# A nanobody against a fimbrin domain, edit by edit

Our starting design was a nanobody of 118 residues that sat with all three binding loops against a largely helical patch on a calponin-homology domain of Dictyostelium discoideum fimbrin. Every structure and effect on binding here was computed rather than measured.

The target: LPVEEILLRWFNYHLAAAGSQRRVKNFSGDIKDSECYTILLKQIAPKDAGVETSALNISNLDQRAVKVLENADKLGCKKFLKPKDIVTGFQKLNLAFVANLFNTHP

The starting nanobody: EVQLVESGGGVVQPGGSLRLSCAASGFTSKYMKMYWYRQAAGIERELIATIGVEDDIDYVDSVKGRFTISRDNSENTMYLQMNSLRAEDTGLYYCARREFFSGPEKYWGQGTLVTVSS

Co-folded model of the target and the binder:
Amino acid sequence: LPVEEILLRWFNYHLAAAGSQRRVKNFSGDIKDSECYTILLKQIAPKDAGVETSALNISNLDQRAVKVLENADKLGCKKFLKPKDIVTGFQKLNLAFVANLFNTHP
Amino acid sequence: EVQLVESGGGVVQPGGSLRLSCAASGFTSKYMKMYWYRQAAGIERELIATIGVEDDIDYVDSVKGRFTISRDNSENTMYLQMNSLRAEDTGLYYCARREFFSGPEKYWGQGTLVTVSS
């Protein structure tokens, strides 16, 4: 399987396990609104990491993406992604970010 | 698809209480923001309470302390407990939802009528 397909299956496994009806088919348009990332991060985080789903209560997408990356930082995974990369759906950087999440928090 | 059905409206005297229910069907997700609105005759629909994820609850000042929003995710149902009702609370009460990031429009129920009169 291509790496992208493995990561999509992993991402969607966690979305389903969290009780979400959302699924991702790509790391561009489907991640722009930060909903799937927020759910994924909560799902993979240790309970004591302080990761929350409160980003979902924010309507402004730029601010929502900032909150996503704050949560990712709590898992040591914020390294290179900027909020704008999420909001614009920059596939290569989002793919790399998800790969990092997979490798560090399977 | 999501469908919303309100119930629990009725006629009540001032100072009385009612509990409204909003049942959602179509699919279940705990990751959604839900709203109560009301509309009195001749007035625009007014947002009165919201409930988001992580118990993020807001009320408008006119109902704060008297109304309590809650939800039961296992029943996919939202509630509005209305206490100390006043004549100005009379109106048609709607529940609404939008998926967080889903489409540009909210999903609406048909409304349930609340009449506060002696």

Numbering ran sequentially along each chain, with no antibody scheme. In the binder's first loop, CDR1, Phe27 rested on target Gln21, and Tyr31 lay among mostly nonpolar side chains. CDR2 met the target around Thr53, Leu56 and Asn57. From CDR3, Phe101 reached a mix of leucines and charged residues.

## Asparagine in place of Gly52, lysine in place of Phe101

We begin with two edits. Binder Gly52 only grazed target Asn57, while Phe101 lay against target Asp33, Glu35, Leu56, Leu61 and Arg64. The variant came out far behind in the prediction and could not be placed reliably. Crowding at 52 or losing the ring at 101 might have been responsible.

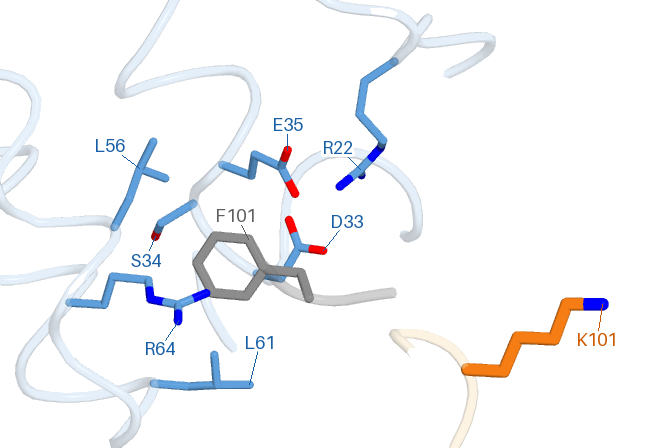
Lysine in place of Phe101, overlaid on the earlier pose, with the old side chain gray, the new one orange and target residues, including Asp33 and Leu61, blue. Only one of the repeated predictions is pictured each time, with dashes for its possible hydrogen bonds; the text goes by what most predictions agree on, which may be fewer bonds.

## Aspartate in place of Tyr31, glutamine in place of Lys33

The binder's Tyr31 nestled against target Ala18, Ile39, Thr53 and Leu56, and its Lys33 just reached target Asn57. Predicted affinity decreased sharply, and no dependable pose emerged. A short, charged aspartate probably suited that greasy patch poorly, though the edits were not separated.

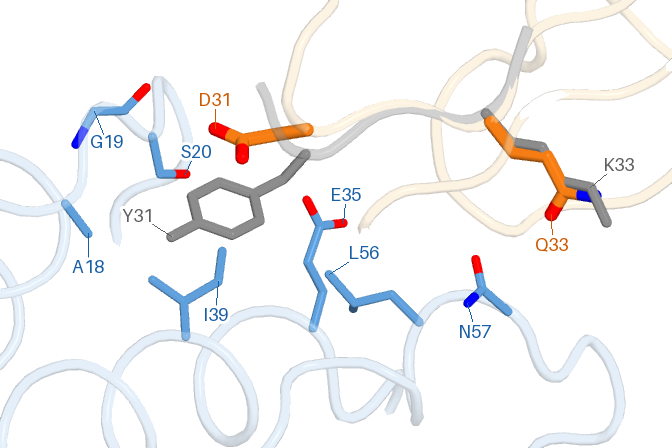
Aspartate and glutamine in place of Tyr31 and Lys33, on the earlier pose near target Ile39, Leu56 and Asn57.

## Glutamine in place of Val53

Binder Val53 pressed against target Thr53 and Leu56, and its backbone hydrogen-bonded to target Asn57. With glutamine, the design was a much poorer predicted binder. Its placement was uncertain, but a long polar side chain plausibly fitted worse than compact valine.

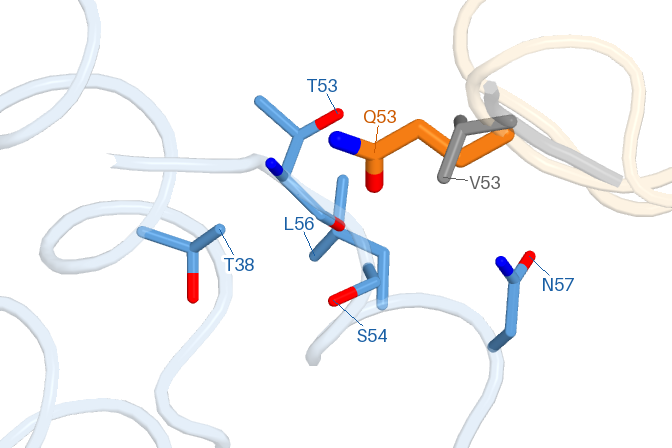
Glutamine in place of Val53, on the earlier pose beside target Thr53, Leu56 and Asn57.

## Arginine in place of Lys30, isoleucine in place of Tyr31

This step changed binder Lys30, which brushed target Ala18 and Gly19, and Tyr31, the ring against target Ile39 and Leu56. It underperformed badly in silico, leaving no trustworthy contacts to inspect. Perhaps position 31 needed a ring's reach as well as hydrophobicity, although arginine could have contributed.

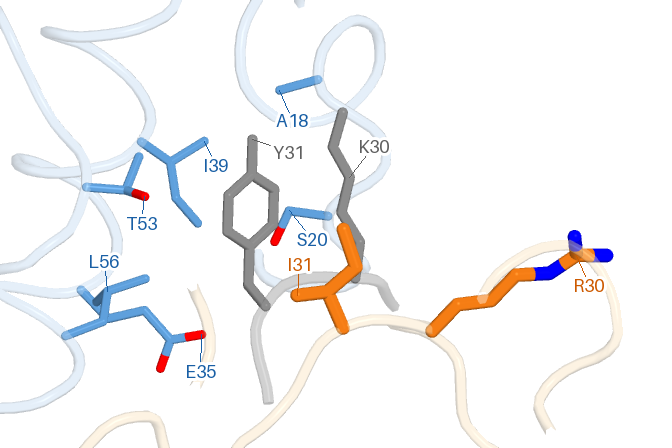
Arginine and isoleucine in place of Lys30 and Tyr31, on the earlier pose near target Ala18, Ile39 and Leu56.

## Tyrosine in place of Met32

Binder Met32 had no consistent contact with the target. With tyrosine there, predicted binding was reduced and the pose became uncertain. The contacts did not explain why.

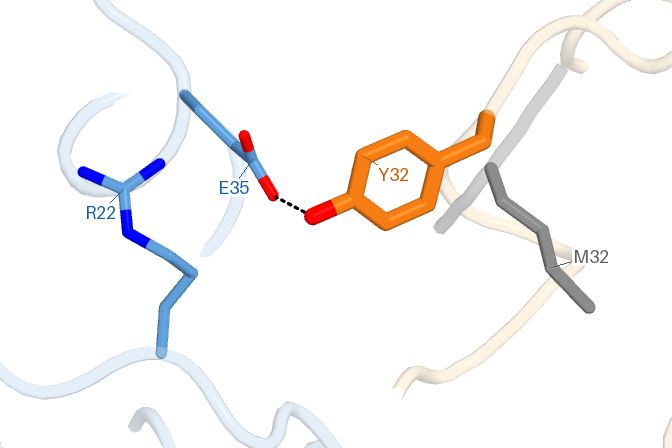
Tyrosine in place of Met32, with target Arg22 and Glu35.

## Valine in place of Glu54, isoleucine in place of Asp56

Now consider two acids in CDR2. Glu54 hydrogen-bonded to the side chain and backbone of target Thr53, and Asp56 leaned on target Asn57. Replacing both greatly reduced predicted binding. No clear pose remained, but valine's side chain could not have made those hydrogen bonds, a likely part of the cost.

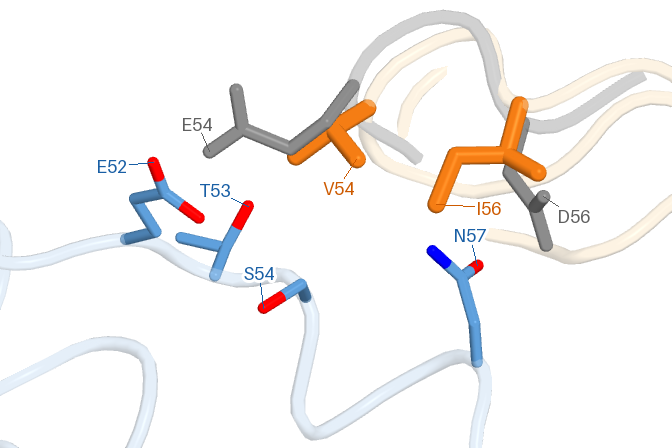
Valine and isoleucine in place of Glu54 and Asp56, on the earlier pose by target Thr53 and Asn57.

## Valine in place of Asp56

Here only binder Asp56, the neighbor of target Asn57, changed. The variant came out behind in the prediction, without a reliable placement. A polar partner may have suited the asparagine's amide better than a branched hydrocarbon did.

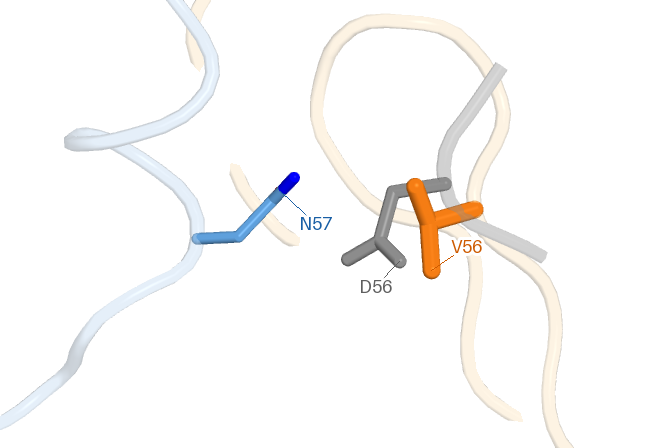
Valine in place of Asp56, beside target Asn57.

## Isoleucine in place of both Val53 and Phe100

Binder Val53 sat against target Thr53 and Leu56, whereas Phe100 only skimmed target Glu35. Predicted affinity decreased steeply, and the pose was unresolved. Even one extra carbon may have crowded position 53, though this pair could not establish that.

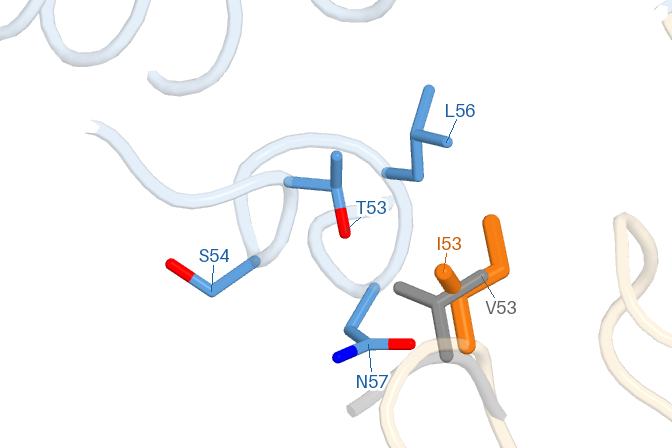
Isoleucine in place of Val53, on the earlier pose against target Thr53 and Leu56.

## Lysine in place of Phe100

This step exchanged the binder ring at the edge of target Glu35 for a positive charge. Predicted binding was essentially unchanged, and the starting design remained the best design so far.

Lysine found no lasting partner. Binder Thr28 and Tyr31 gained hydrogen bonds to the backbones of target Gln21 and Ala18, respectively, while the packing of binder Phe27 and Tyr31 against those residues was lost. The ring at 100 had apparently contributed little.

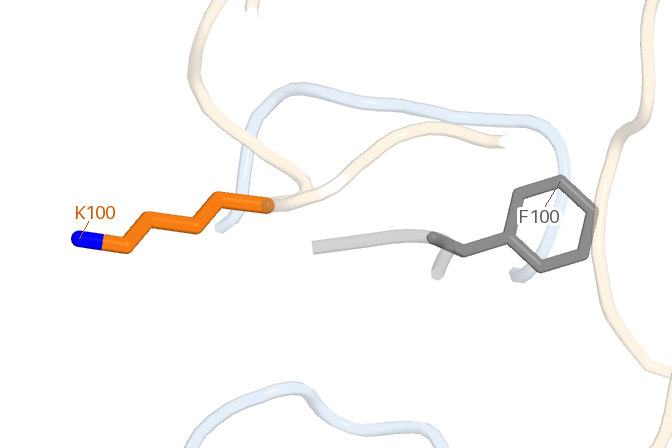
Lysine in place of Phe100, with the old binder overlaid on the new pose and no target residue near enough to draw.

## Leucine in place of Lys30, tyrosine in place of Phe101

Binder Lys30 lay at the fringe, by target Ala18 and Gly19, while Phe101 covered the patch around target Leu56 and Leu61. This was a far poorer predicted binder, with no settled pose. Either the lost charge or the added hydroxyl could have mattered.

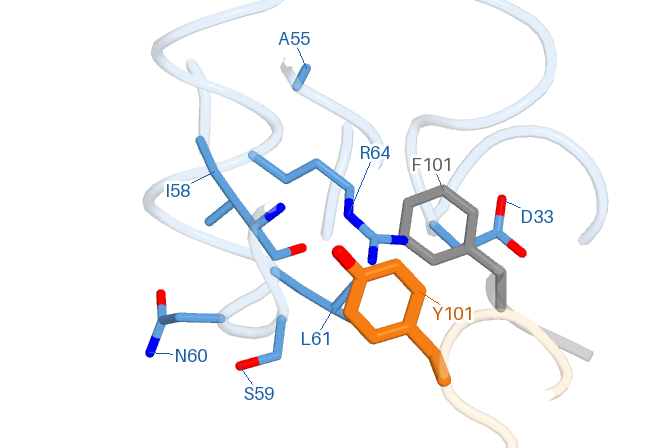
Tyrosine in place of Phe101, on the earlier pose near target Asp33, Leu61 and Arg64.

## Alanine in place of Val53, tryptophan in place of Phe100

One edit shrank binder Val53, against target Thr53 and Leu56; the other enlarged Phe100, which scarcely met target Glu35. Together they fell far behind in the prediction. No credible pose resulted. Alanine may have left a gap, or tryptophan may have been too bulky.

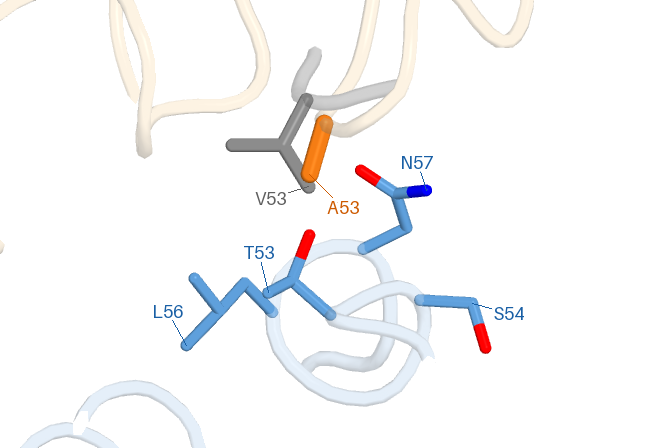
Alanine in place of Val53, with target Thr53, Leu56 and Asn57.

## Leucine in place of Phe27, glutamine in place of Glu54

Binder Phe27 rested on target Gln21, and Glu54 hydrogen-bonded to target Thr53. Predicted binding was much reduced, and the placement was doubtful. Neutral glutamine might have accepted those bonds less well than glutamate, but the lost ring was another possible cause.

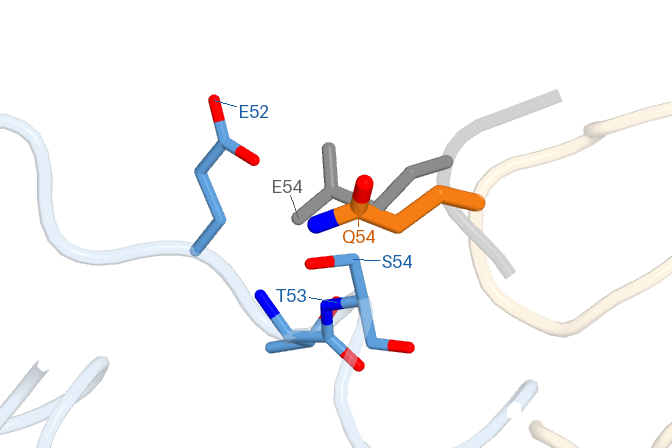
Glutamine in place of Glu54, on the earlier pose beside target Glu52, Thr53 and Ser54.

## Tyrosine in place of Met32, isoleucine in place of Phe100

Recall that binder Met32 had no regular partner and Phe100 only brushed target Glu35. This pair outperformed the starting design in silico, and both edits were carried forward in the best design so far.

The pose shifted. Binder Tyr32 lay against target Glu35 and hydrogen-bonded to it, while Ile100 settled onto target Leu61 and Arg64. Binder Thr28, Tyr31 and Arg98 gained hydrogen bonds to the backbones of target Gly19, Ala18 and Asn57, respectively. Packing was lost between binder Phe27 and target Gln21, and between binder Tyr31 and target Ala18.

Notice that the tyrosine alone had reduced predicted binding. Isoleucine perhaps allowed a pose in which the tyrosine became useful, although isoleucine was never tried alone.

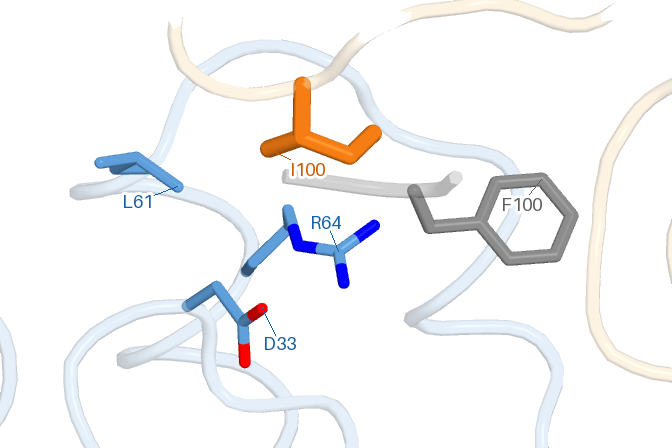
Isoleucine in place of Phe100, with the old binder overlaid on the new pose near target Asp33, Leu61 and Arg64.

## Leucine in place of Thr28, tyrosine in place of Phe101

Binder Thr28 now hydrogen-bonded to the backbone of target Gly19, and Phe101 touched target Asp33 and Leu61. Against the best design so far, predicted affinity decreased greatly. The pose was unreliable. Losing threonine's hydroxyl was one plausible cause, but tyrosine at 101 had also featured in an earlier large loss.

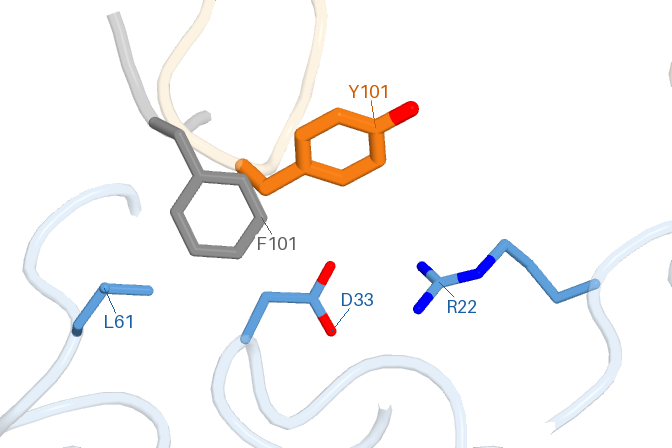
Tyrosine in place of Phe101, with target Arg22, Asp33 and Leu61.

## Asparagine in place of Gly52

Binder Gly52, still just within reach of target Asn57, changed alone this time. The variant underperformed heavily in silico and had no convincing placement. The loop probably needed glycine's small size or backbone freedom, things a contact alone would not reveal.

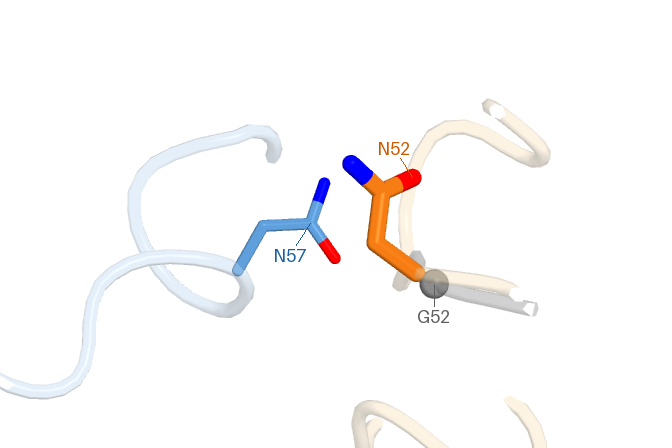
Asparagine in place of Gly52, on the earlier pose next to target Asn57.

## Arginine in place of Thr28

This step replaced only binder Thr28, the hydrogen-bond partner of target Gly19. The design came out far behind in the prediction, its pose uncertain. As with leucine, a larger side chain may have prevented a close approach to the target's backbone.

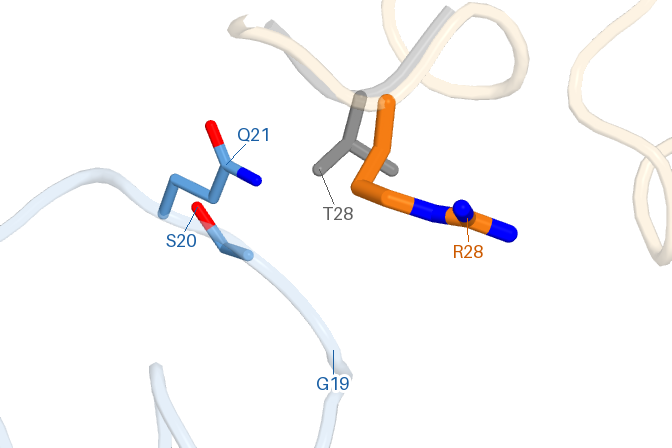
Arginine in place of Thr28, with target Gly19, Ser20 and Gln21.

## Threonine in place of Gly26, arginine in place of Phe101

Binder Gly26 made glancing contact with target Gln21, while Phe101 rested on target Asp33 and Leu61. Predicted affinity increased, and this became the best design so far.

Binder Thr26 hardly engaged target Gln21, but Arg101 formed salt bridges with target Asp30 and Asp33. That charge pairing probably outweighed both the nearby positive charge of target Arg22 and the loss of binder Arg98's hydrogen bond to target Asn57.

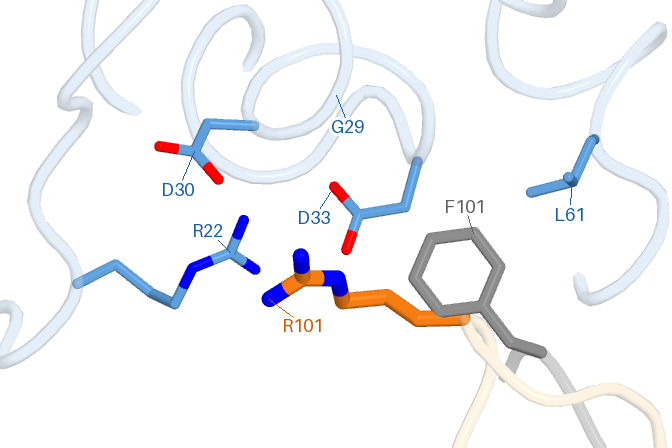
Arginine in place of Phe101, with target Arg22, Asp30 and Asp33.

## Glycine in place of Thr26

Binder Thr26, in faint contact with target Gln21, reverted to glycine while Arg101 stayed. Predicted binding was improved, and the edit was kept. Glycine's contact was just as faint, so that contact did not explain the gain; loop flexibility might have. Arginine at 101 was now the only difference from the design that introduced Tyr32 and Ile100 together, which isolated it as favorable in the prediction.

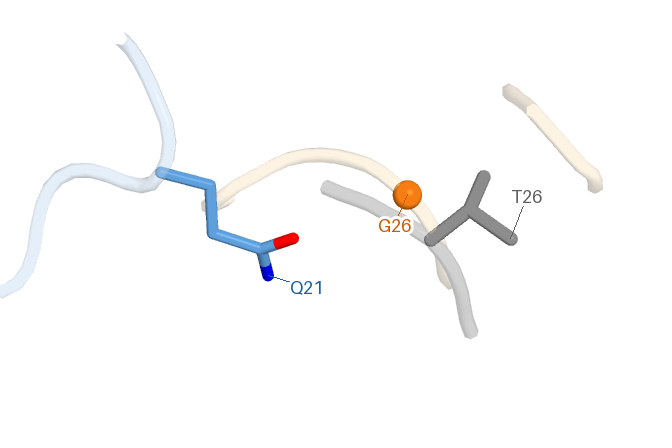
Glycine in place of Thr26, beside target Gln21.

## Tyr32, Ile100 and Arg101 together

That design was the best overall: EVQLVESGGGVVQPGGSLRLSCAASGFTSKYYKMYWYRQAAGIERELIATIGVEDDIDYVDSVKGRFTISRDNSENTMYLQMNSLRAEDTGLYYCARREIRSGPEKYWGQGTLVTVSS

It differed from the start at these three positions and was a far better predicted binder, although its modelled interface was only moderately confident.

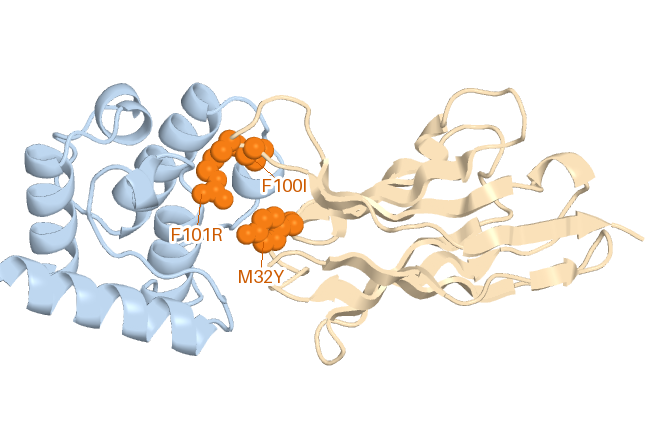
The whole final complex, with the target pale blue, the binder pale orange and side chains that differ from the start as orange spheres.

So what did this target want? In CDR1, the predictions favored a small polar Thr28 by the backbone of target Gly19, an aromatic Tyr31 against target Ile39 and Leu56, and Tyr32 bonding to target Glu35 when accompanied by Ile100. In CDR2, they favored compact Val53 on target Thr53 and Leu56, Glu54 accepting hydrogen bonds from that threonine, and polar Asp56 beside target Asn57.

In CDR3, the favored arrangement put aliphatic Ile100 on target Ser59, Leu61 and Arg64, and positive Arg101 in a salt bridge with target Asp33. Binder Arg98, never varied, bonded to the backbones of target Leu56 and Asn57.

The predictions argued against replacing the glycines at binder positions 26 and 52, and against long side chains at 28 or 53 and a greasy one at 56. Less directly, from paired edits, they also discouraged removing the ring at 31 or the acid at 54.